The binder covers a surface of a PDZ domain-containing protein from Candidatus Rokubacteria bacterium that is formed by the N-terminal loop, the helix that follows it and the neighbouring strands. The binder is a 75-residue minibinder that faces this surface with its second and third helices. All structures and binding effects described here are computed, not measured.

Target sequence: MRLTSMPRAMVGERISAEFGFLLRDPEVQGGEATGRVGTTVPAIASVIRGGAADRAGLEAGDVILQINEQPVLSRDGAREALADASPERPLSLTVRRGGSRLSVTLPSP

Starting binder sequence: QSREEERRLKRAFKRYLRRTKSERTRIYLIIFLRWYEENGEPFTKENLMKFAYWFMGGKESKLLLSELLKFIKSQ

Backbone model:
């Protein structure tokens, strides 16, 4: 069996899982895109209790604005930025929670 | 195999996902499901194994692979 590289979007989601959070689904209206290309916000769907994200204060509903050095404008952008991150280093996030911008640093899991 | 078998396997997978007690395992299973729904890949035992090896190639927990193999074998 020959090894193949993981798609970058999946690498990004794997990184989020290692840090203990899950991005929100873009849309679940029968499984077909409804013209919302590029408009899906990169929001947090859930946070694993006791994981790195939870310990750092990340909460469900937070909207990601930046990951490490990379501004993020969409869910796809968030997955790309996460694919460049490492679970062996802290992960820096800037999020919007309500009307506030917050800086959250997730410790290495 | 048939699209009926794919739908049956997908429903069984969703039940397995809902019954999983580990939050971390559940999140990984959600990511598996997203891959197939987002990319239109056939939901088959072979593709579940392919995805598991992709995901575990980065030294992911053997426990997660073991859980997925257990599910596949039960179907």
């Amino acid at each position: 069996m020959r090894l193949t590289s993981m798609p970058r979007a999946m690498v990004g989601e794997r990184i989020s899982a290692e840090f203990g959070f899950l991005l929100r689904d873009p849309e679940v209206q029968g499984g077909e895109a409804t013209g919302r290309v590029g408009t899906t916000v990169p929001a947090i769907a859930s946070v694993i209790r006791g994981g790195a994200a939870d310990r750092a204060g990340l909460e469900a509903g937070d909207v990601i604005l930046q990951i490490n050095e990379q501004p993020v404008l969409s869910r796809d952008g968030a997955r790309e930025a996460l694919a460049d991150a490492s679970p062996e280093r802290p992960l820096s996030l800037t999020v919007r929670r309500g009307g506030s911008r917050l800086s959250v640093t997730l410790p290495s899991p | 195999q048939s699209r009926e078998e794919e739908r049956r396997l997908k429903r069984a997978f969703k039940r397995y996902l809902r019954r999983t007690k580990s939050e971390r395992t559940r999140i990984y299973l959600i990511i598996f499901l997203r891959w197939y729904e987002e990319n239109g890949e056939p939901f088959t035992k072979e593709n579940l194994m392919k995805f598991a090896y992709w995901f575990m190639g980065g030294k992911e927990s053997k426990l997660l692979l073991s859980e997925l193999l257990k599910f596949i074998k039960s179907q």

The starting binder is the first working design, and each mutant is built on and compared with the working design of the moment.

## Mutant 1: E38Y and E60D

Binder Glu38, in helix 2, forms a salt bridge with target Arg79 but lies near the negative charges of Glu13 and Asp76. Binder Glu60 is a loop residue with no lasting target contact. The pair of edits leaves predicted affinity about the same, and neither is kept. Tyr38 rests on target Pro7, while Asp60 stays uninvolved. New packing and relief from repulsion may offset the lost salt bridge.

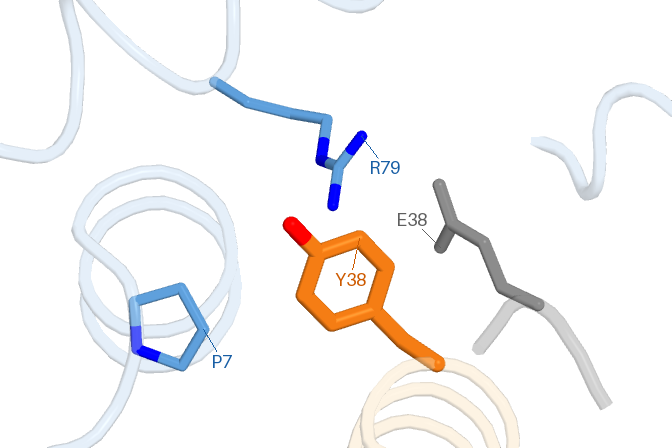
E38Y near target Pro7 and Arg79, with the old side chain gray, the new one orange and target residues blue. Dashes in these pictures mark polar contacts in a single prediction; the discussion ignores those that don't recur across predictions.

## Mutant 2: K50Q

Binder Lys50, in helix 3, has no stable contact with the target. Glutamine is predicted to be tolerated, without a gain, so the working design stands. Gln50 only grazes target Arg2 and Leu3, and binder Phe55 picks up target Met10. Such a peripheral position probably accepts either polar side chain.

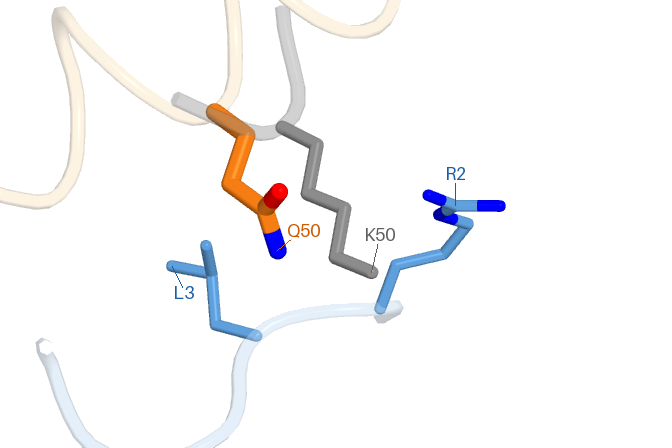
K50Q beside target Arg2 and Leu3.

## Mutant 3: I31R and E60A

Binder Ile31, in helix 2, lies against target Glu13 and Leu22, whereas binder Glu60 has no steady partner. This mutant is predicted to bind far worse and is discarded. No reliable bound arrangement emerges. A bulky, charged arginine on a hydrophobic contact is the likelier cause, although the edits are not separated.

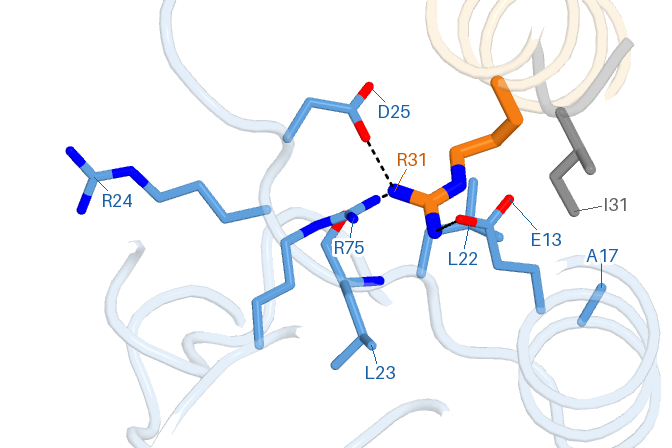
I31R amid target residues including Glu13, Ala17 and Leu22.

## Mutant 4: T25I and K50Q

Neither Thr25, in the binder's helix 2, nor its Lys50 touches the target consistently. Predicted affinity is higher with these two edits, and the mutant becomes the working design.

Ile25 makes no steady contact either, and Gln50 just brushes target Leu3 and Thr4. Elsewhere, binder Phe55 gains target Met10, the backbone of binder Lys59 hydrogen-bonds to target Glu18, and binder Glu38 is no longer close to target Glu13. Since K50Q alone was neutral, T25I seems to matter, by itself or in combination. Its contacts do not explain why, though isoleucine generally suits a helix better than threonine.

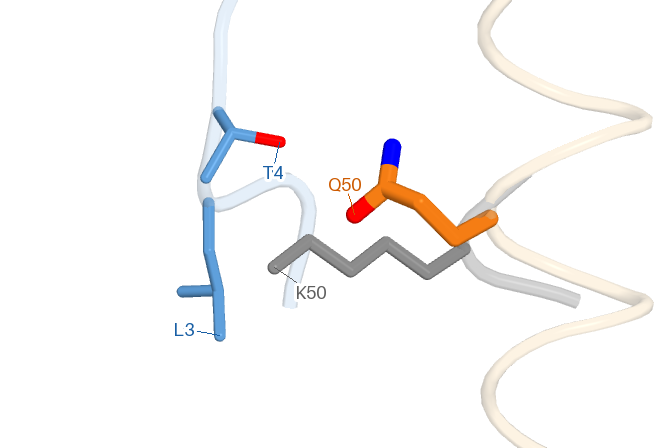
K50Q beside target Leu3 and Thr4.

## Mutant 5: R34K and F51M

Binder Arg34, in helix 2, hydrogen-bonds to the backbone of target Leu23 and forms a salt bridge with Asp25, despite the nearby positive charge of Arg75. Binder Phe51, in helix 3, touches target Met10. The edits are predicted to be damaging and are dropped. Met51 retains its contact, but Lys34 hardly reaches target Asp25 and loses the backbone bond. Charge alone seems a poor substitute for arginine's reach and multiple hydrogen-bond donors.

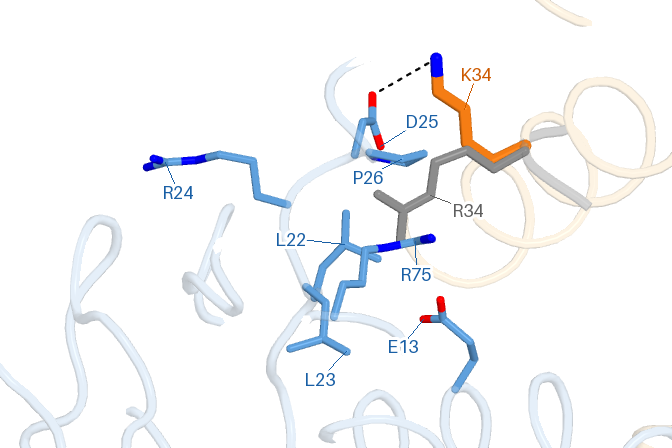
R34K near target Leu23, Asp25 and Arg75.

## Mutant 6: E23Y

Binder Glu23, in helix 2, sits against target Ile48 and hydrogen-bonds to the backbone of Arg49. With tyrosine here, predicted affinity is much lower, and the edit is rejected. Tyr23 skims Ile48 and makes no such bond, and the backbones of binder Trp54 and Lys59 lose their bonds to target Arg14 and Glu18. The rigid ring probably cannot put a polar group where the target loop needs it.

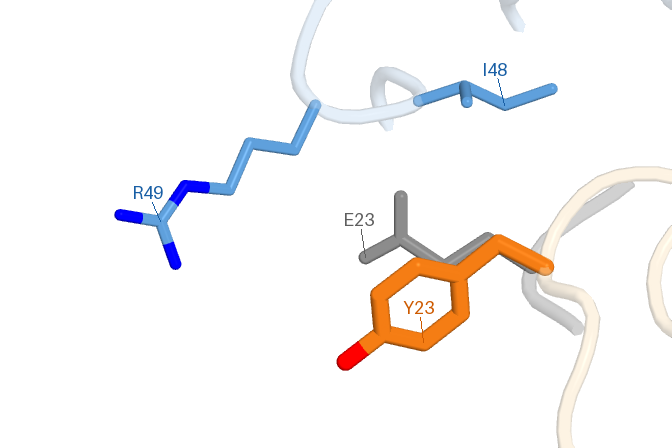
E23Y beside target Ile48 and Arg49.

## Mutant 7: R24L and W35E

In helix 2, binder Arg24 hydrogen-bonds to the backbones of target Ala17 and Glu18 and leans on Ile48. Binder Trp35 covers target Pro7, Ala9 and Met10. The mutant is predicted to bind much worse, so the working design is unchanged. Leu24 trades the hydrogen bonds for packing on target Ala17 and Ile48. Glu35 keeps Met10 and pairs with target Arg79, but gives up Pro7 and Ala9. Either edit could be responsible, though replacing a broad ring with a charge on a nonpolar patch is plausibly costly.

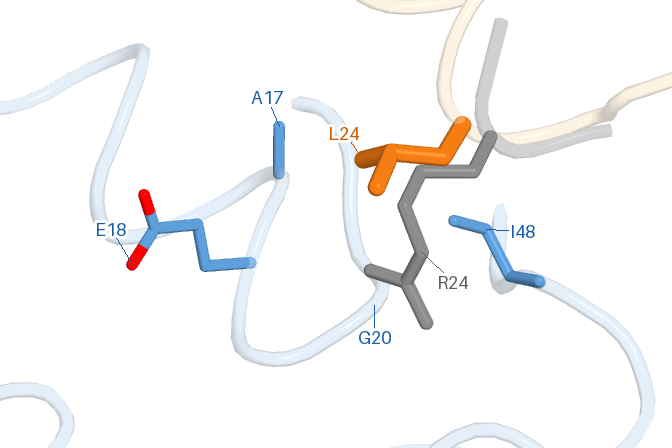
R24L near target Ala17, Glu18 and Ile48.

## Mutant 8: R24K and I31V

Binder Arg24 bonds to the target backbone at Ala17 and Glu18, and binder Ile31 now contacts target Met10, Glu13 and Leu22. Although both edits are conservative, they are predicted to be severely damaging and are not kept. Lys24 holds only target Ile48, and Val31 no longer reaches target Leu22. Each seems to surrender an interaction without supplying another, and their shares of the loss are unknown.

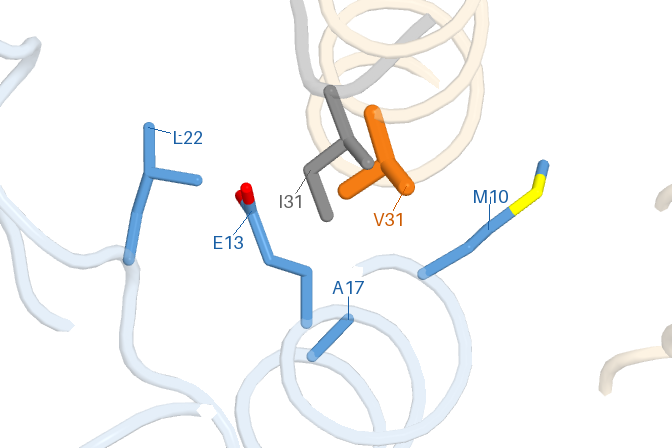
I31V among target Met10, Glu13, Ala17 and Leu22.

## Mutant 9: Y28H and F55L

Binder Tyr28, in helix 2, rests on target Ala17, and binder Phe55, in helix 3, on target Met10 and Arg14. Predicted affinity is lower, and the mutant is set aside. His28 still touches Ala17, whereas Leu55 has no persistent contact. The loss of the phenyl ring, which can lie along methionine and arginine side chains, is the more apparent explanation.

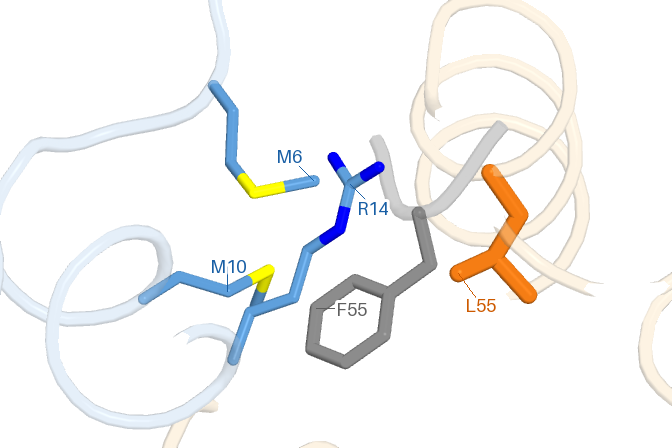
F55L near target Met6, Met10 and Arg14.

## Mutant 10: E23I and R24M

Binder Glu23 and Arg24 both touch target Ile48, and between them they bond to the target backbone at Arg49, Ala17 and Glu18. This double mutant is predicted to bind far worse and goes no further. Ile23 keeps Ile48, Met24 has only a glancing contact with Ala17, and binder Tyr28 loses Ala17. This end of the helix appears to shed its polar anchors with no extra packing in return.

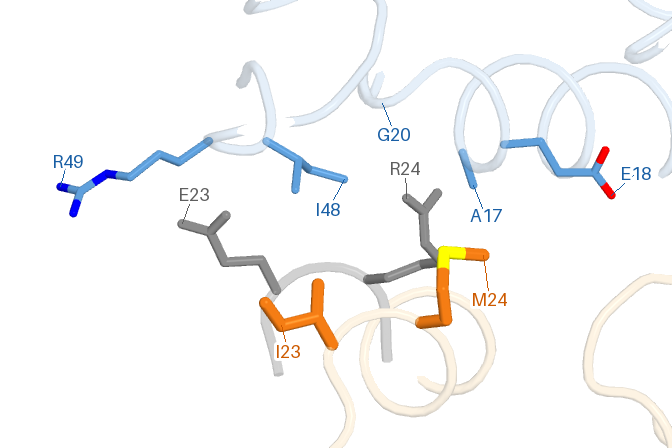
E23I and R24M near target Ala17, Glu18, Ile48 and Arg49.

## Mutant 11: I31K

Binder Ile31 fits between target Met10, Glu13 and Leu22. Lysine is predicted to be highly damaging and is rejected. As with arginine, no dependable complex is obtained, and this time a single edit is responsible. The site evidently needs nonpolar packing, and the nearby target Glu13 does not seem to pay for burying a positive charge.

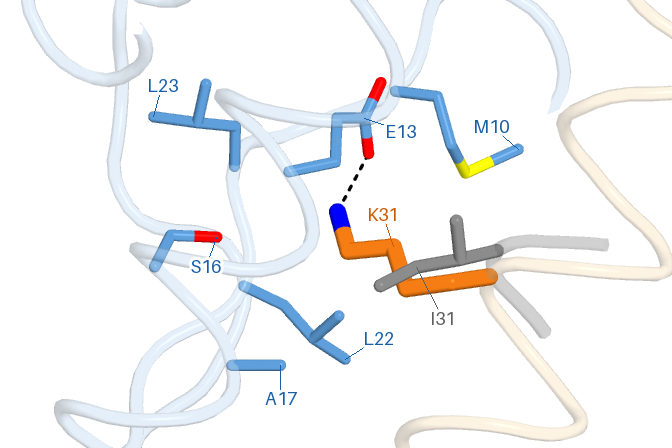
I31K among target residues including Met10, Glu13 and Leu22.

## Mutant 12: I27L and W54F

Binder Ile27, in helix 2, contacts target Ala17, Leu22 and Ile48. Binder Trp54, in helix 3, covers target Met6, Pro7 and Met10 and hydrogen-bonds to the backbone of Thr4. The mutant is predicted to bind worse, and both edits are left behind. Leu27 keeps its partners and adds target Phe21. Phe54 shifts to target Leu3, Ser5 and Met6 and, lacking the indole NH, cannot bond to Thr4, which makes it the stronger suspect.

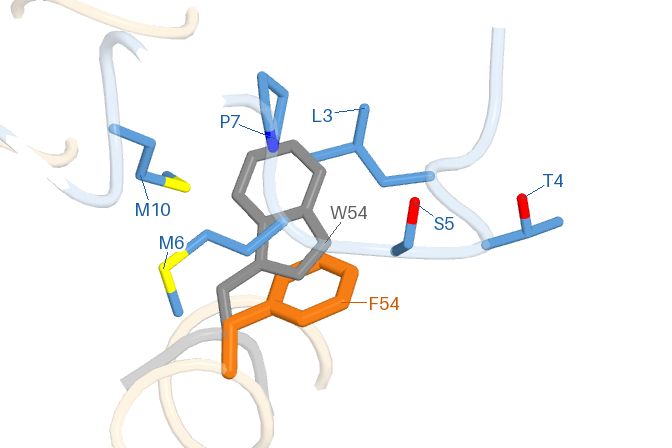
W54F along target Leu3 to Pro7 and Met10.

## Mutant 13: R34L

Binder Arg34 ties helix 2 to target Asp25 and the Leu23 backbone. Predicted affinity is far lower with leucine, so arginine stays. The mutant cannot be placed on the target with confidence. Leucine offers neither a salt bridge nor a side-chain hydrogen bond, and these apparently outweigh any repulsion between Arg34 and target Arg75.

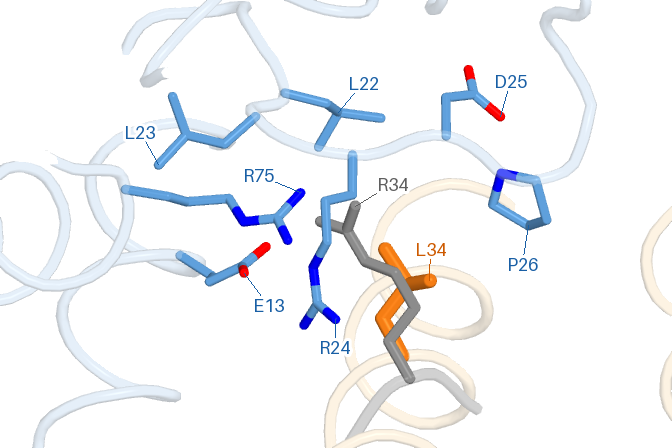
R34L near target Leu22, Leu23, Asp25 and Arg75.

## Mutant 14: Q50K and M56L

Binder Gln50 lightly touches target Leu3 and Thr4, and binder Met56, in a loop, bonds through its backbone to target Arg14. The edits are predicted to be damaging and are not adopted. Lys50 still brushes Leu3, but Leu56 loses its contact, and the backbone bonds from binder Trp54 and Lys59 also disappear. A shift in the loop could account for this, though neither edit is isolated here.

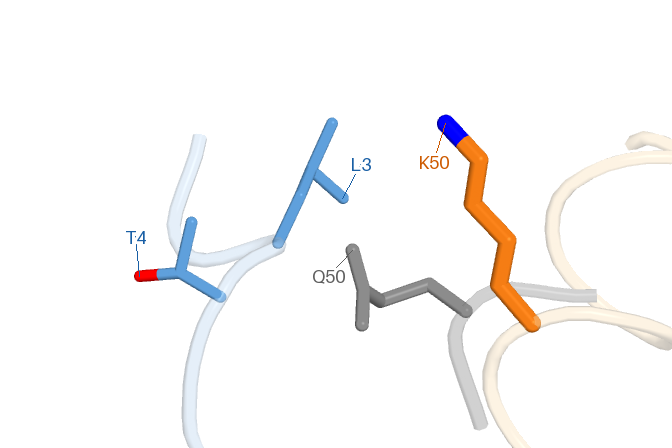
Q50K beside target Leu3 and Thr4.

## Mutant 15: E23Q

Binder Glu23 meets target Ile48 and the backbone of Arg49. Glutamine is predicted to be advantageous, and this mutant becomes the working design. Gln23 preserves both contacts and also packs against Arg49. Unlike tyrosine or isoleucine, it retains glutamate's shape and a polar tip, and its neutral amide may be easier to bury against the target backbone.

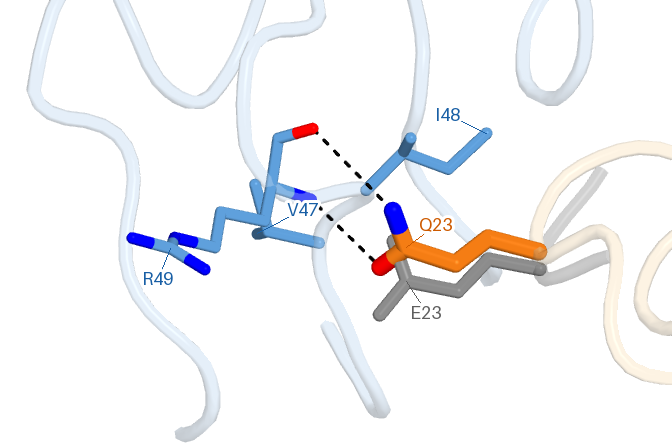
E23Q beside target Val47, Ile48 and Arg49.

## Mutant 16: R34Y and Q50L

Binder Arg34 lies on target Leu22 and bonds to Leu23 and Asp25, while binder Gln50 scarcely touches target Thr4. The mutant is predicted to bind much worse and is abandoned. Leu50 settles on target Leu3, but Tyr34 merely rests against Asp25, and binder Glu37 comes close to that same negative charge. As with lysine and leucine at position 34, the missing arginine bonds are the probable cause.

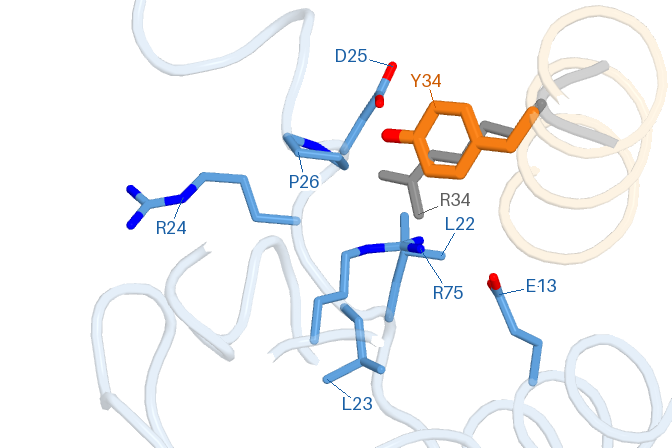
R34Y near target Leu22, Leu23, Asp25 and Arg75.

## Mutant 17: W35E and W54F

Binder Trp35 and Trp54 both contact target Met10, and Trp54 also engages target Thr4, Met6 and Pro7. Predicted affinity is much lower, so both tryptophans remain. Glu35 touches target Met1 and Met10 and pairs with Arg79, but sits near the like-charged Glu13. Phe54 contacts target Met6, Val11 and Arg14, losing Thr4, Pro7 and Met10. Together the edits probably strip too much aromatic cover from this patch.

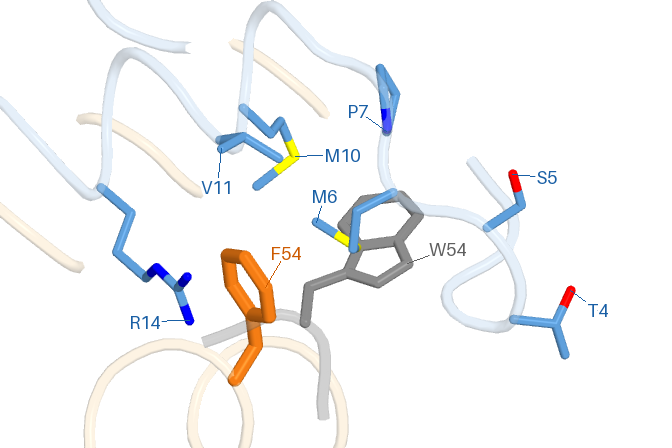
W54F near target Thr4, Met6, Pro7, Met10, Val11 and Arg14.

## Mutant 18: W54F

Binder Trp54 spans target Met6, Pro7 and Met10 while bonding to the Thr4 backbone. On its own, phenylalanine is predicted to bind worse, and it is not kept. Phe54 moves to target Leu3, Ser5 and Met6, and the bonds to Thr4 and Arg14 are lost. Tryptophan's size and NH both appear useful. The loss is smaller than in mutant 17, which implicates W35E there as well.

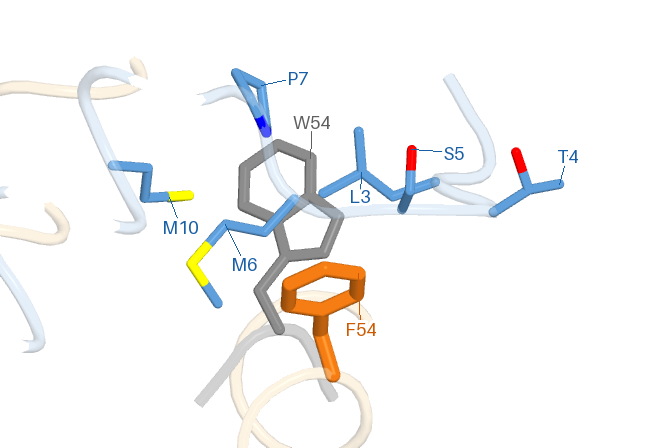
W54F along target Leu3 to Pro7 and Met10.

## Mutant 19: R24L and I27M

Binder Arg24 bonds to the backbone of target Ala17 and touches Ile48, and binder Ile27 contacts target Ala17, Leu22 and Ile48. The mutant is predicted to bind better and becomes the working design.

Leu24 packs against Ala17 and Ile48, and the longer, flexible Met27 adds target Phe21 to its contacts. The two plausibly fill a continuous hydrophobic patch, making up for the lost hydrogen bond, but neither can be credited alone. Arginine is thus not indispensable at position 24, which points further to W35E in mutant 7, although the backgrounds differ.

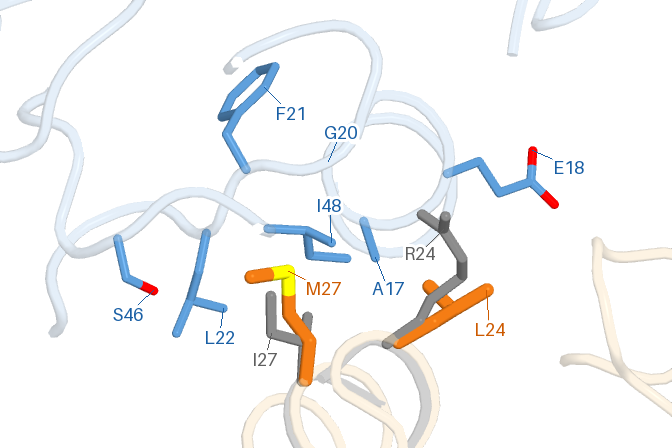
R24L and I27M near target Ala17, Phe21, Leu22 and Ile48.

## What the predictions favor

Mutant 19 is the best design overall. It carries E23Q, R24L, T25I, I27M and K50Q, and its predicted affinity is far higher than at the start, with a confidently modelled interface.

Final binder sequence: QSREEERRLKRAFKRYLRRTKSQLIRMYLIIFLRWYEENGEPFTKENLMQFAYWFMGGKESKLLLSELLKFIKSQ

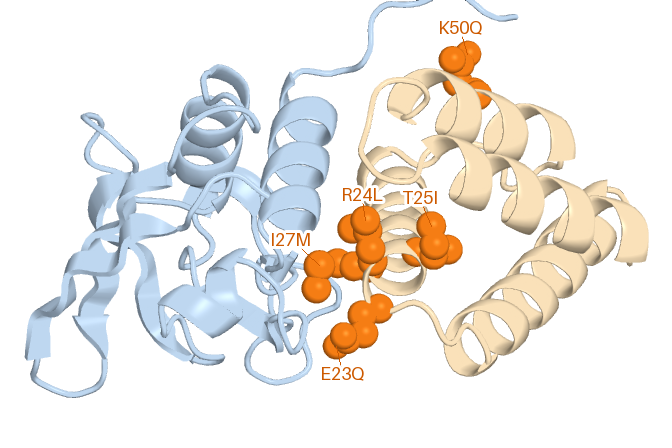
The final complex, with the target pale blue, the binder pale orange and side chains that differ from the start shown as orange spheres.

The predictions favor nonpolar side chains over target Ala17, Phe21, Leu22 and Ile48, supplied by binder Leu24 and Met27 together, with Ile31 continuing the packing toward target Met10. They favor large aromatics, binder Trp35, Trp54 and Phe55, over target Met6, Pro7, Met10 and Arg14. Polar groups work best where they meet the target backbone: binder Gln23 at Arg49, Arg34 at Leu23 beside Asp25, and the Trp54 indole at Thr4. Binder positions 38, 50 and 60 seem more permissive.

The changes they disfavor are a positive charge at binder position 31, glutamate at 35, tyrosine at 23, the loss of Arg34 and smaller side chains at 54 and probably 55. On this surface, a new salt bridge is not expected to make up for lost hydrophobic cover.